Nanobody variants against a phage gp6-like head-tail connector protein

The target is a phage gp6-like head-tail connector protein from Clostridia.

Target sequence: MNLYADYEYYTSTYKGNLAKEEFEKSIMKASAYVRRITFGRADDNMEMEEVKLAACSVCDLIANDEKVRSKHSGRAVTSENTDGYSVSYESGGNGETADDLLKRNIFDTLLLYLEPTRLLYMGVEL

Starting nanobody, numbered sequentially along the chain: EVQLVESGGGLVQPGGSLTLSCAASGFTVSKYAMAWYRQAPGKKRELVAGIFTFPITNVMDSVKGRFTISRDNAKNSVYLQMNSLRAEDTAVYYCARSKDDDFFEDALDHWGQGTLVTVSS

Predicted complex (target, then binder):
Amino acid sequence: MNLYADYEYYTSTYKGNLAKEEFEKSIMKASAYVRRITFGRADDNMEMEEVKLAACSVCDLIANDEKVRSKHSGRAVTSENTDGYSVSYESGGNGETADDLLKRNIFDTLLLYLEPTRLLYMGVEL
Amino acid sequence: EVQLVESGGGLVQPGGSLTLSCAASGFTVSKYAMAWYRQAPGKKRELVAGIFTFPITNVMDSVKGRFTISRDNAKNSVYLQMNSLRAEDTAVYYCARSKDDDFFEDALDHWGQGTLVTVSS
Repeated sequence: MNLYADYEYYTSTYKGNLAKEEFEKSIMKASAYVRRITFGRADDNMEMEEVKLAACSVCDLIANDEKVRSKHSGRAVTSENTDGYSVSYESGGNGETADDLLKRNIFDTLLLYLEPTRLLYMGVEL
Repeated sequence: EVQLVESGGGLVQPGGSLTLSCAASGFTVSKYAMAWYRQAPGKKRELVAGIFTFPITNVMDSVKGRFTISRDNAKNSVYLQMNSLRAEDTAVYYCARSKDDDFFEDALDHWGQGTLVTVSS
């Protein structure tokens, strides 16, 4: 699977703030999302700025989500002693889980960059 | 006991239209990404169209402008509207479910039995 941005682009053009190791950990999953939503067309458009920027932005979302989950696992009990429940959103209820929220943010970001590119043949959901 | 049941296949002339249906049971269709795949005789099974867990769809270039995927949450069903059919569209069409908004074959965890579409003059 192709990676749609390298660390040089991430820091120099996108102006991202992840350490190299954090970026390298997350860029594969970020690139997978770009490949999925474009039905693989991103592989033929790797030089397109929107593809690179989408990958960088999703990479940030994934890496920051990992940090937040690690912080809540290690810190939520101390700073929110009545709120230790917030670190696991595996509810069967009406709320959006943490995974659902991340995925929503990822897709909003993908649409922000990729909607104008014709790499998406969007239909109307009924 | 997840089940996907395709229907609506049949024989149609070139240029004709056909609507495939996929009735889902054992899960809520809006909670999963759903795809249509097809397999022509002697060929590998290939992705045709997908609908994500969000109101986003995509189709492969070979069917762009001719096929549309849609979802009816009230009927717990997914549809493939096929227009301007060509001989190369002849295939068994499969409905499939994905857990991860990923339509590449390894991410599809449940498949229907398929419905045959034959485009012939």

Every structure and every effect on binding described here is computed rather than measured.

The first design makes the change F103W in CDR3 of the starting nanobody, where the phenylalanine rests against target F39. The modelled interface deteriorates, and the starting design remains the current lead. No reliable pose emerges, so it is only a guess that the larger ring fits poorly.

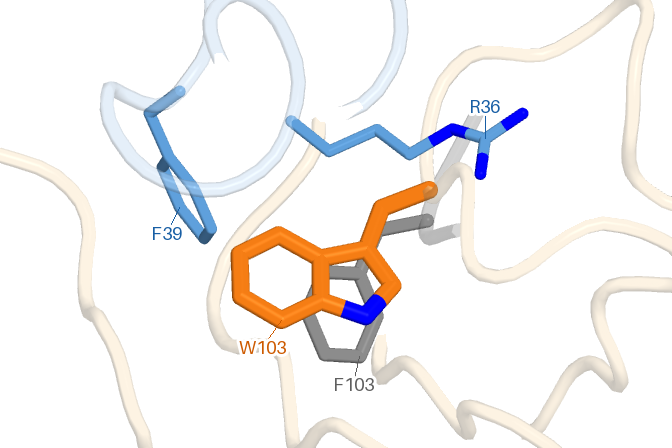
F103W near target R36 and F39, with the old side chain gray, the new one orange and target residues blue. Each close-up shows one of several predicted models, with close polar atoms joined by dashes; the text follows the consensus of the predictions, so the two can differ.

D102E lengthens a CDR3 aspartate that lies against target R36 and forms a salt bridge with it. Predicted binding is about the same, and the change is not kept. Glutamate makes the same contacts, suggesting that either length of acid can reach this arginine.

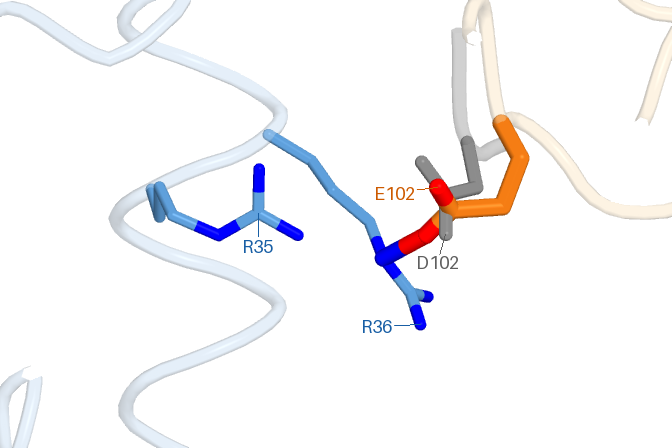
D102E beside target R35 and R36.

Next, D100R and F104R are made together in CDR3. Binder D100 only grazes target R36 and K103, while F104 leans on target R35. The modelled interface holds level, and neither change is kept. R100 has no steady partner, and R104 sits near the like charge of target R36. Elsewhere, binder N58 gains a hydrogen bond to the backbone of target L119 and binder T68 meets target G123, which may offset any repulsion.

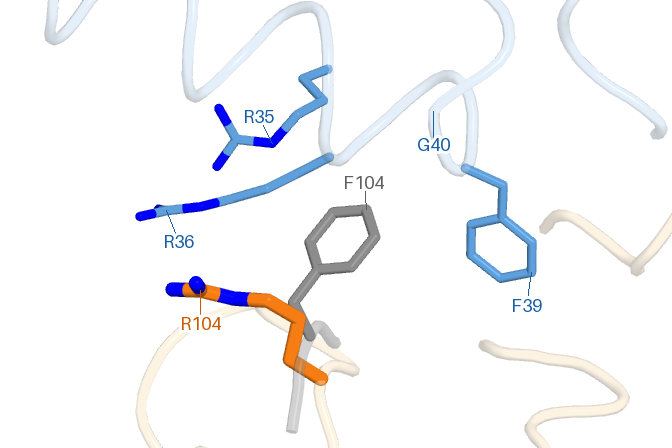
F104R with target R35, R36, F39 and G40.

T57F replaces a CDR2 threonine that touches target G123 and hydrogen-bonds to its backbone. The design is expected to bind about as well as the current lead, which stays. The ring contacts target M122 and G123, perhaps making up for the missing hydrogen bond. Binder I56 also reaches M122, while binder P55 leaves target E125.

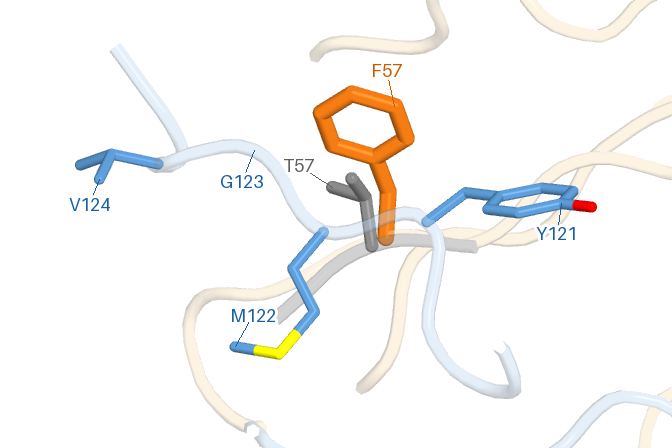
T57F alongside target Y121, M122, G123 and V124.

D101Q removes the charge from a CDR3 residue that forms a salt bridge with target K103 and touches target F107. This is expected to be a weaker binder and is dropped. The complex cannot be modelled with confidence, but loss of the salt bridge is a plausible cause.

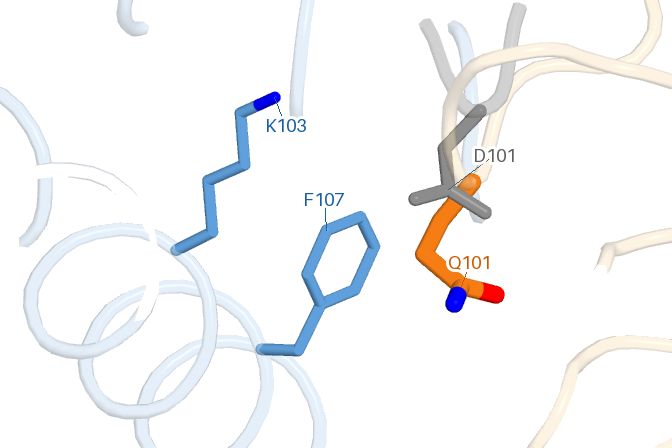
D101Q near target K103 and F107.

F104L puts a smaller, aliphatic side chain in place of the CDR3 ring lying on target R35. The prediction hardly moves, and F104 stays. Leucine only brushes R35, and binder I56 picks up target M122. Together with the arginine variant, this suggests that the ring at 104 is dispensable.

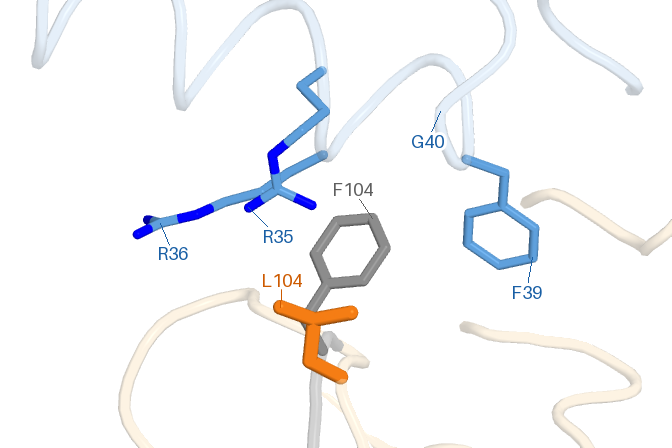
F104L with target R35, R36, F39 and G40.

Another design combines N58V in CDR2 with D100K in CDR3. Binder N58 hydrogen-bonds to target R41 and to the backbone of target I37 and Y121, and it touches target F39. D100 has only marginal contact with target R36 and K103. The modelled interface deteriorates sharply, leaving no dependable pose, and both changes are discarded. Valine's side chain cannot make asparagine's hydrogen bonds, and position 100 has already tolerated a positive charge, so N58V is the likelier cause, though it is not tested alone.

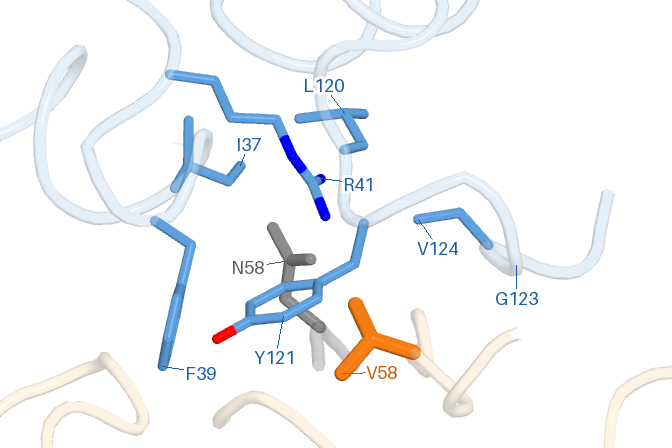
N58V among target I37, F39, R41, L120 and Y121.

D101E extends the CDR3 acid that pairs with target K103 and touches target F107. The modelled interface improves, and this design becomes the current lead. Glutamate keeps both interactions and also lies against K103. Binder I56 gains contact with target M122, and binder N58 bonds to the backbone of target L119. The extra methylene probably allows closer packing while preserving the charge pair.

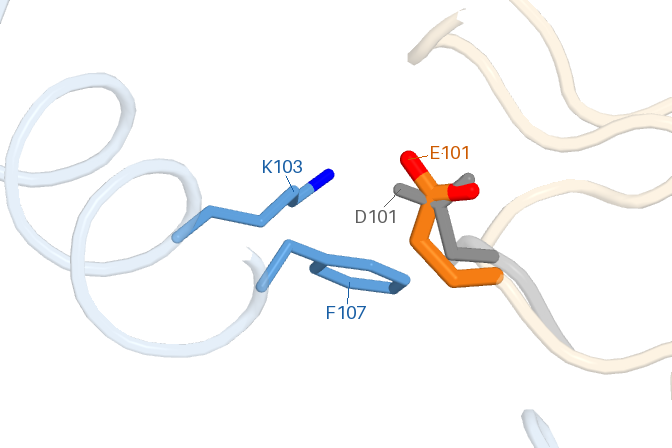
D101E near target K103 and F107.

With E101 in place, F103L trims the CDR3 side chain that rests on target F39. The result is expected to be a stronger binder and takes over as the current lead. Leucine itself scarcely reaches F39, but binder F52 now does. The smaller residue may let that CDR2 ring settle against the target.

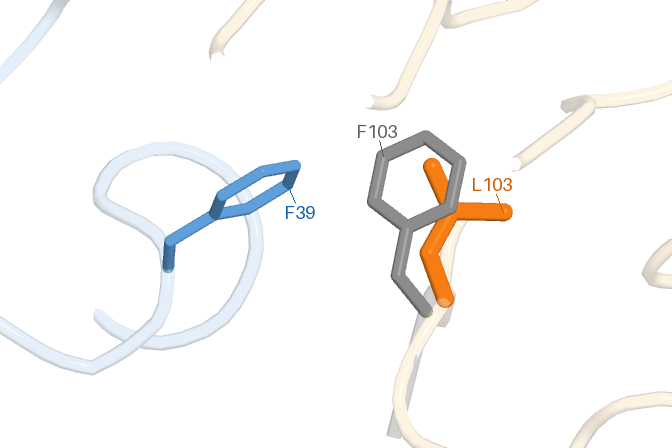
F103L next to target F39.

F52I changes that CDR2 ring, which sits against target I37, F39 and F107. Predicted binding is far weaker, so F52 is retained. There is no trustworthy pose to inspect, but isoleucine presumably cannot span this hydrophobic patch as a broad, flat ring can.

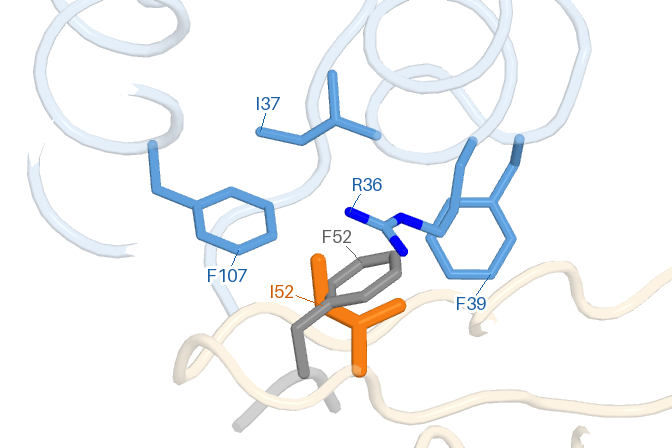
F52I among target R36, I37, F39 and F107.

V59M alters a CDR2 valine that touches target Y121 and hydrogen-bonds through its own backbone to target R41. The modelled interface is no better or worse, and valine stays. Methionine keeps both interactions, as is reasonable for a flexible hydrophobic side chain on the same backbone, although binder M60 loses contact with target F39.

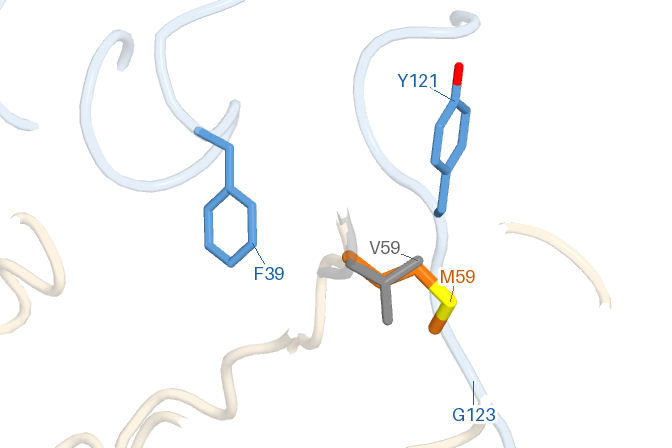
V59M with target F39, Y121 and G123.

L103I swaps the CDR3 leucine at the edge of target F39 for its isomer. This design is expected to be a much weaker binder and is set aside. Isoleucine makes fuller contact with F39, and binder E101 gains target Y33, so the contacts do not explain the loss. Branching next to the backbone may disturb the loop's shape.

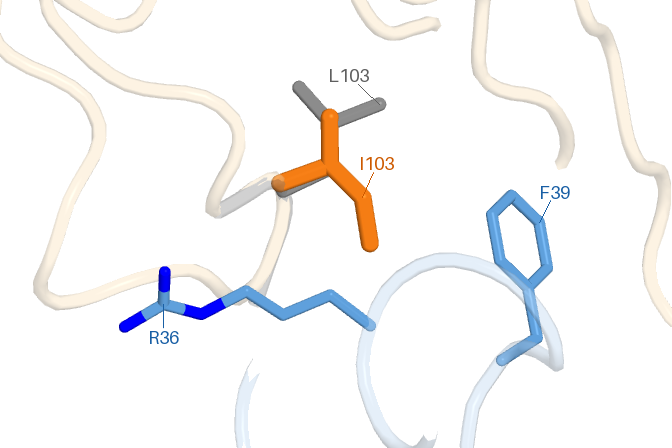
L103I near target R36 and F39.

T53L places leucine at a CDR2 position with no consistent target contact. Expected binding is essentially unchanged, and the current lead stands. Leucine skims target K103 and F107, perhaps too lightly to matter, while binder E101 picks up target Y33.

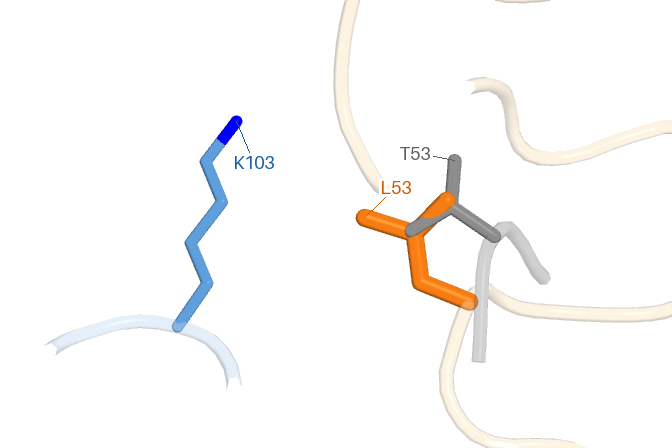
T53L next to target K103.

V59W brings a bulky ring to the CDR2 position that touches target Y121 and bonds by its backbone to target R41. The modelled interface deteriorates, and the change is rejected. Tryptophan keeps those contacts, but its neighbours shift. Binder P55 and T57 gain backbone hydrogen bonds to target G123 and Y121 respectively, and binder I56 reaches target L120. Meanwhile, binder N58 loses L120 and its bond to the Y121 backbone, and binder F54 leaves target K103. The bulk seems to push CDR2 into a less favorable arrangement.

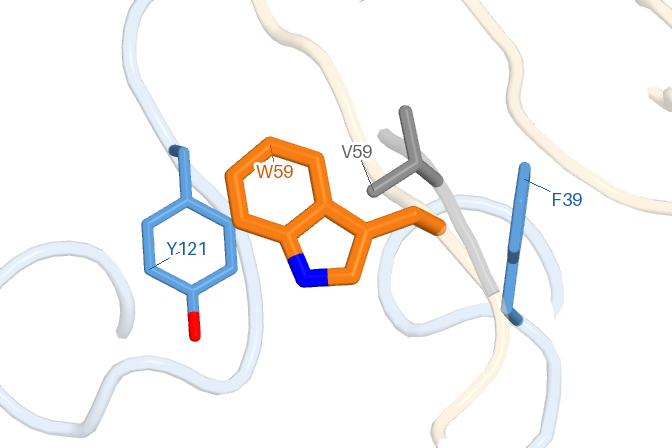
V59W beside target F39 and Y121.

E101T puts a short, neutral residue in place of the CDR3 glutamate that lies on target K103 and F107 and pairs with the lysine's charge. Predicted binding falls steeply, so E101 stays. Threonine keeps only F107. Binder F54 also loses target K103 and R104, and binder I56 loses target I37. New contacts from binder T57 to target Y121 and G123, and a salt bridge from binder R71 to target E125, do not compensate. As with glutamine, the missing negative charge is the likely problem.

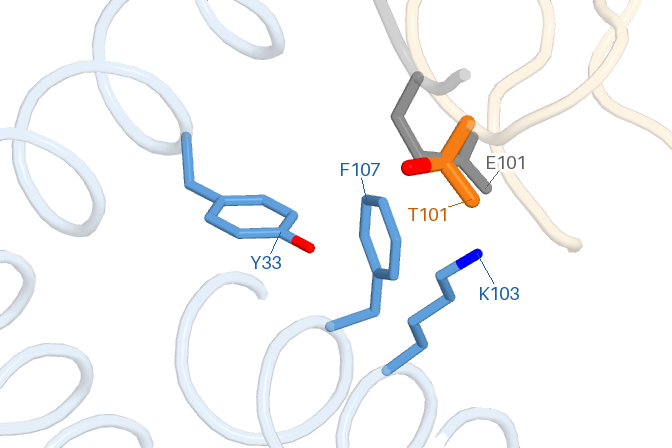
E101T with target Y33, K103 and F107.

T53L and P55D are then made together in CDR2. Binder T53 has no steady partner, and P55 lightly touches target M122 and E125. The modelled interface improves, and both changes enter the current lead. L53 now sits firmly against target K103 and F107, while D55 only grazes M122. Since T53L alone makes little difference, replacing proline may free the loop to seat the leucine. P55D is not tested alone, so it could also help independently.

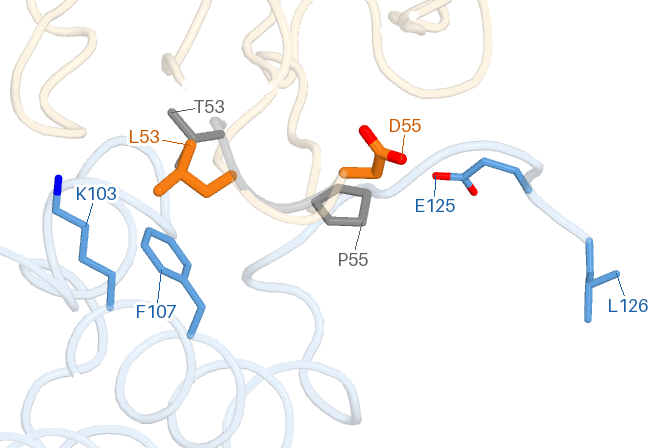
T53L and P55D with target K103, F107, E125 and L126.

The best design overall carries T53L, P55D, D101E and F103L. It is expected to be a much stronger binder than the starting nanobody, and its interface is modelled with confidence.

Final sequence: EVQLVESGGGLVQPGGSLTLSCAASGFTVSKYAMAWYRQAPGKKRELVAGIFLFDITNVMDSVKGRFTISRDNAKNSVYLQMNSLRAEDTAVYYCARSKDEDLFEDALDHWGQGTLVTVSS

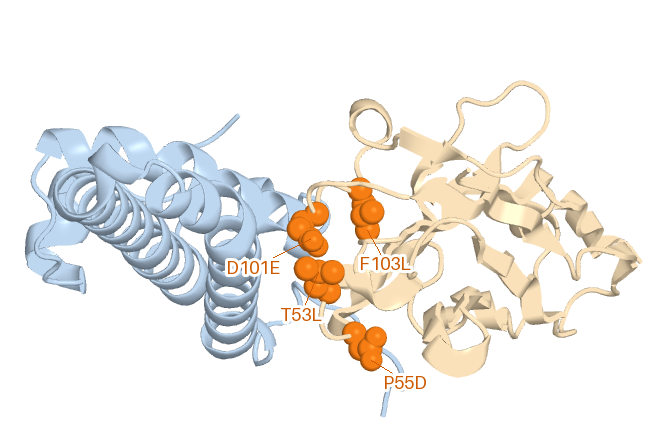
The final complex, with the target pale blue, the binder pale orange and side chains that differ from the start as orange spheres.

The predictions favor a binder that covers target I37, F39, F107 and L111 with hydrophobic CDR2 side chains: an aromatic ring at 52, supported by F54, I56 and, in the company of D55, L53. They also appear to favor asparagine at binder position 58, which hydrogen-bonds to target R41 and the nearby backbone. Acids meet the target's basic residues, with binder E101 on K103, D102 on R36 and framework D61 on R41. Glutamate is preferred at 101, while either acid serves at 102. Leucine is the best residue tried at binder position 103, and positions 57, 100 and 104 seem more forgiving.

On the binder, the predictions argue against a neutral residue at 101, isoleucine at 52 or 103, tryptophan at 59 or 103 and, probably, removing the hydrogen-bonding side chain at 58.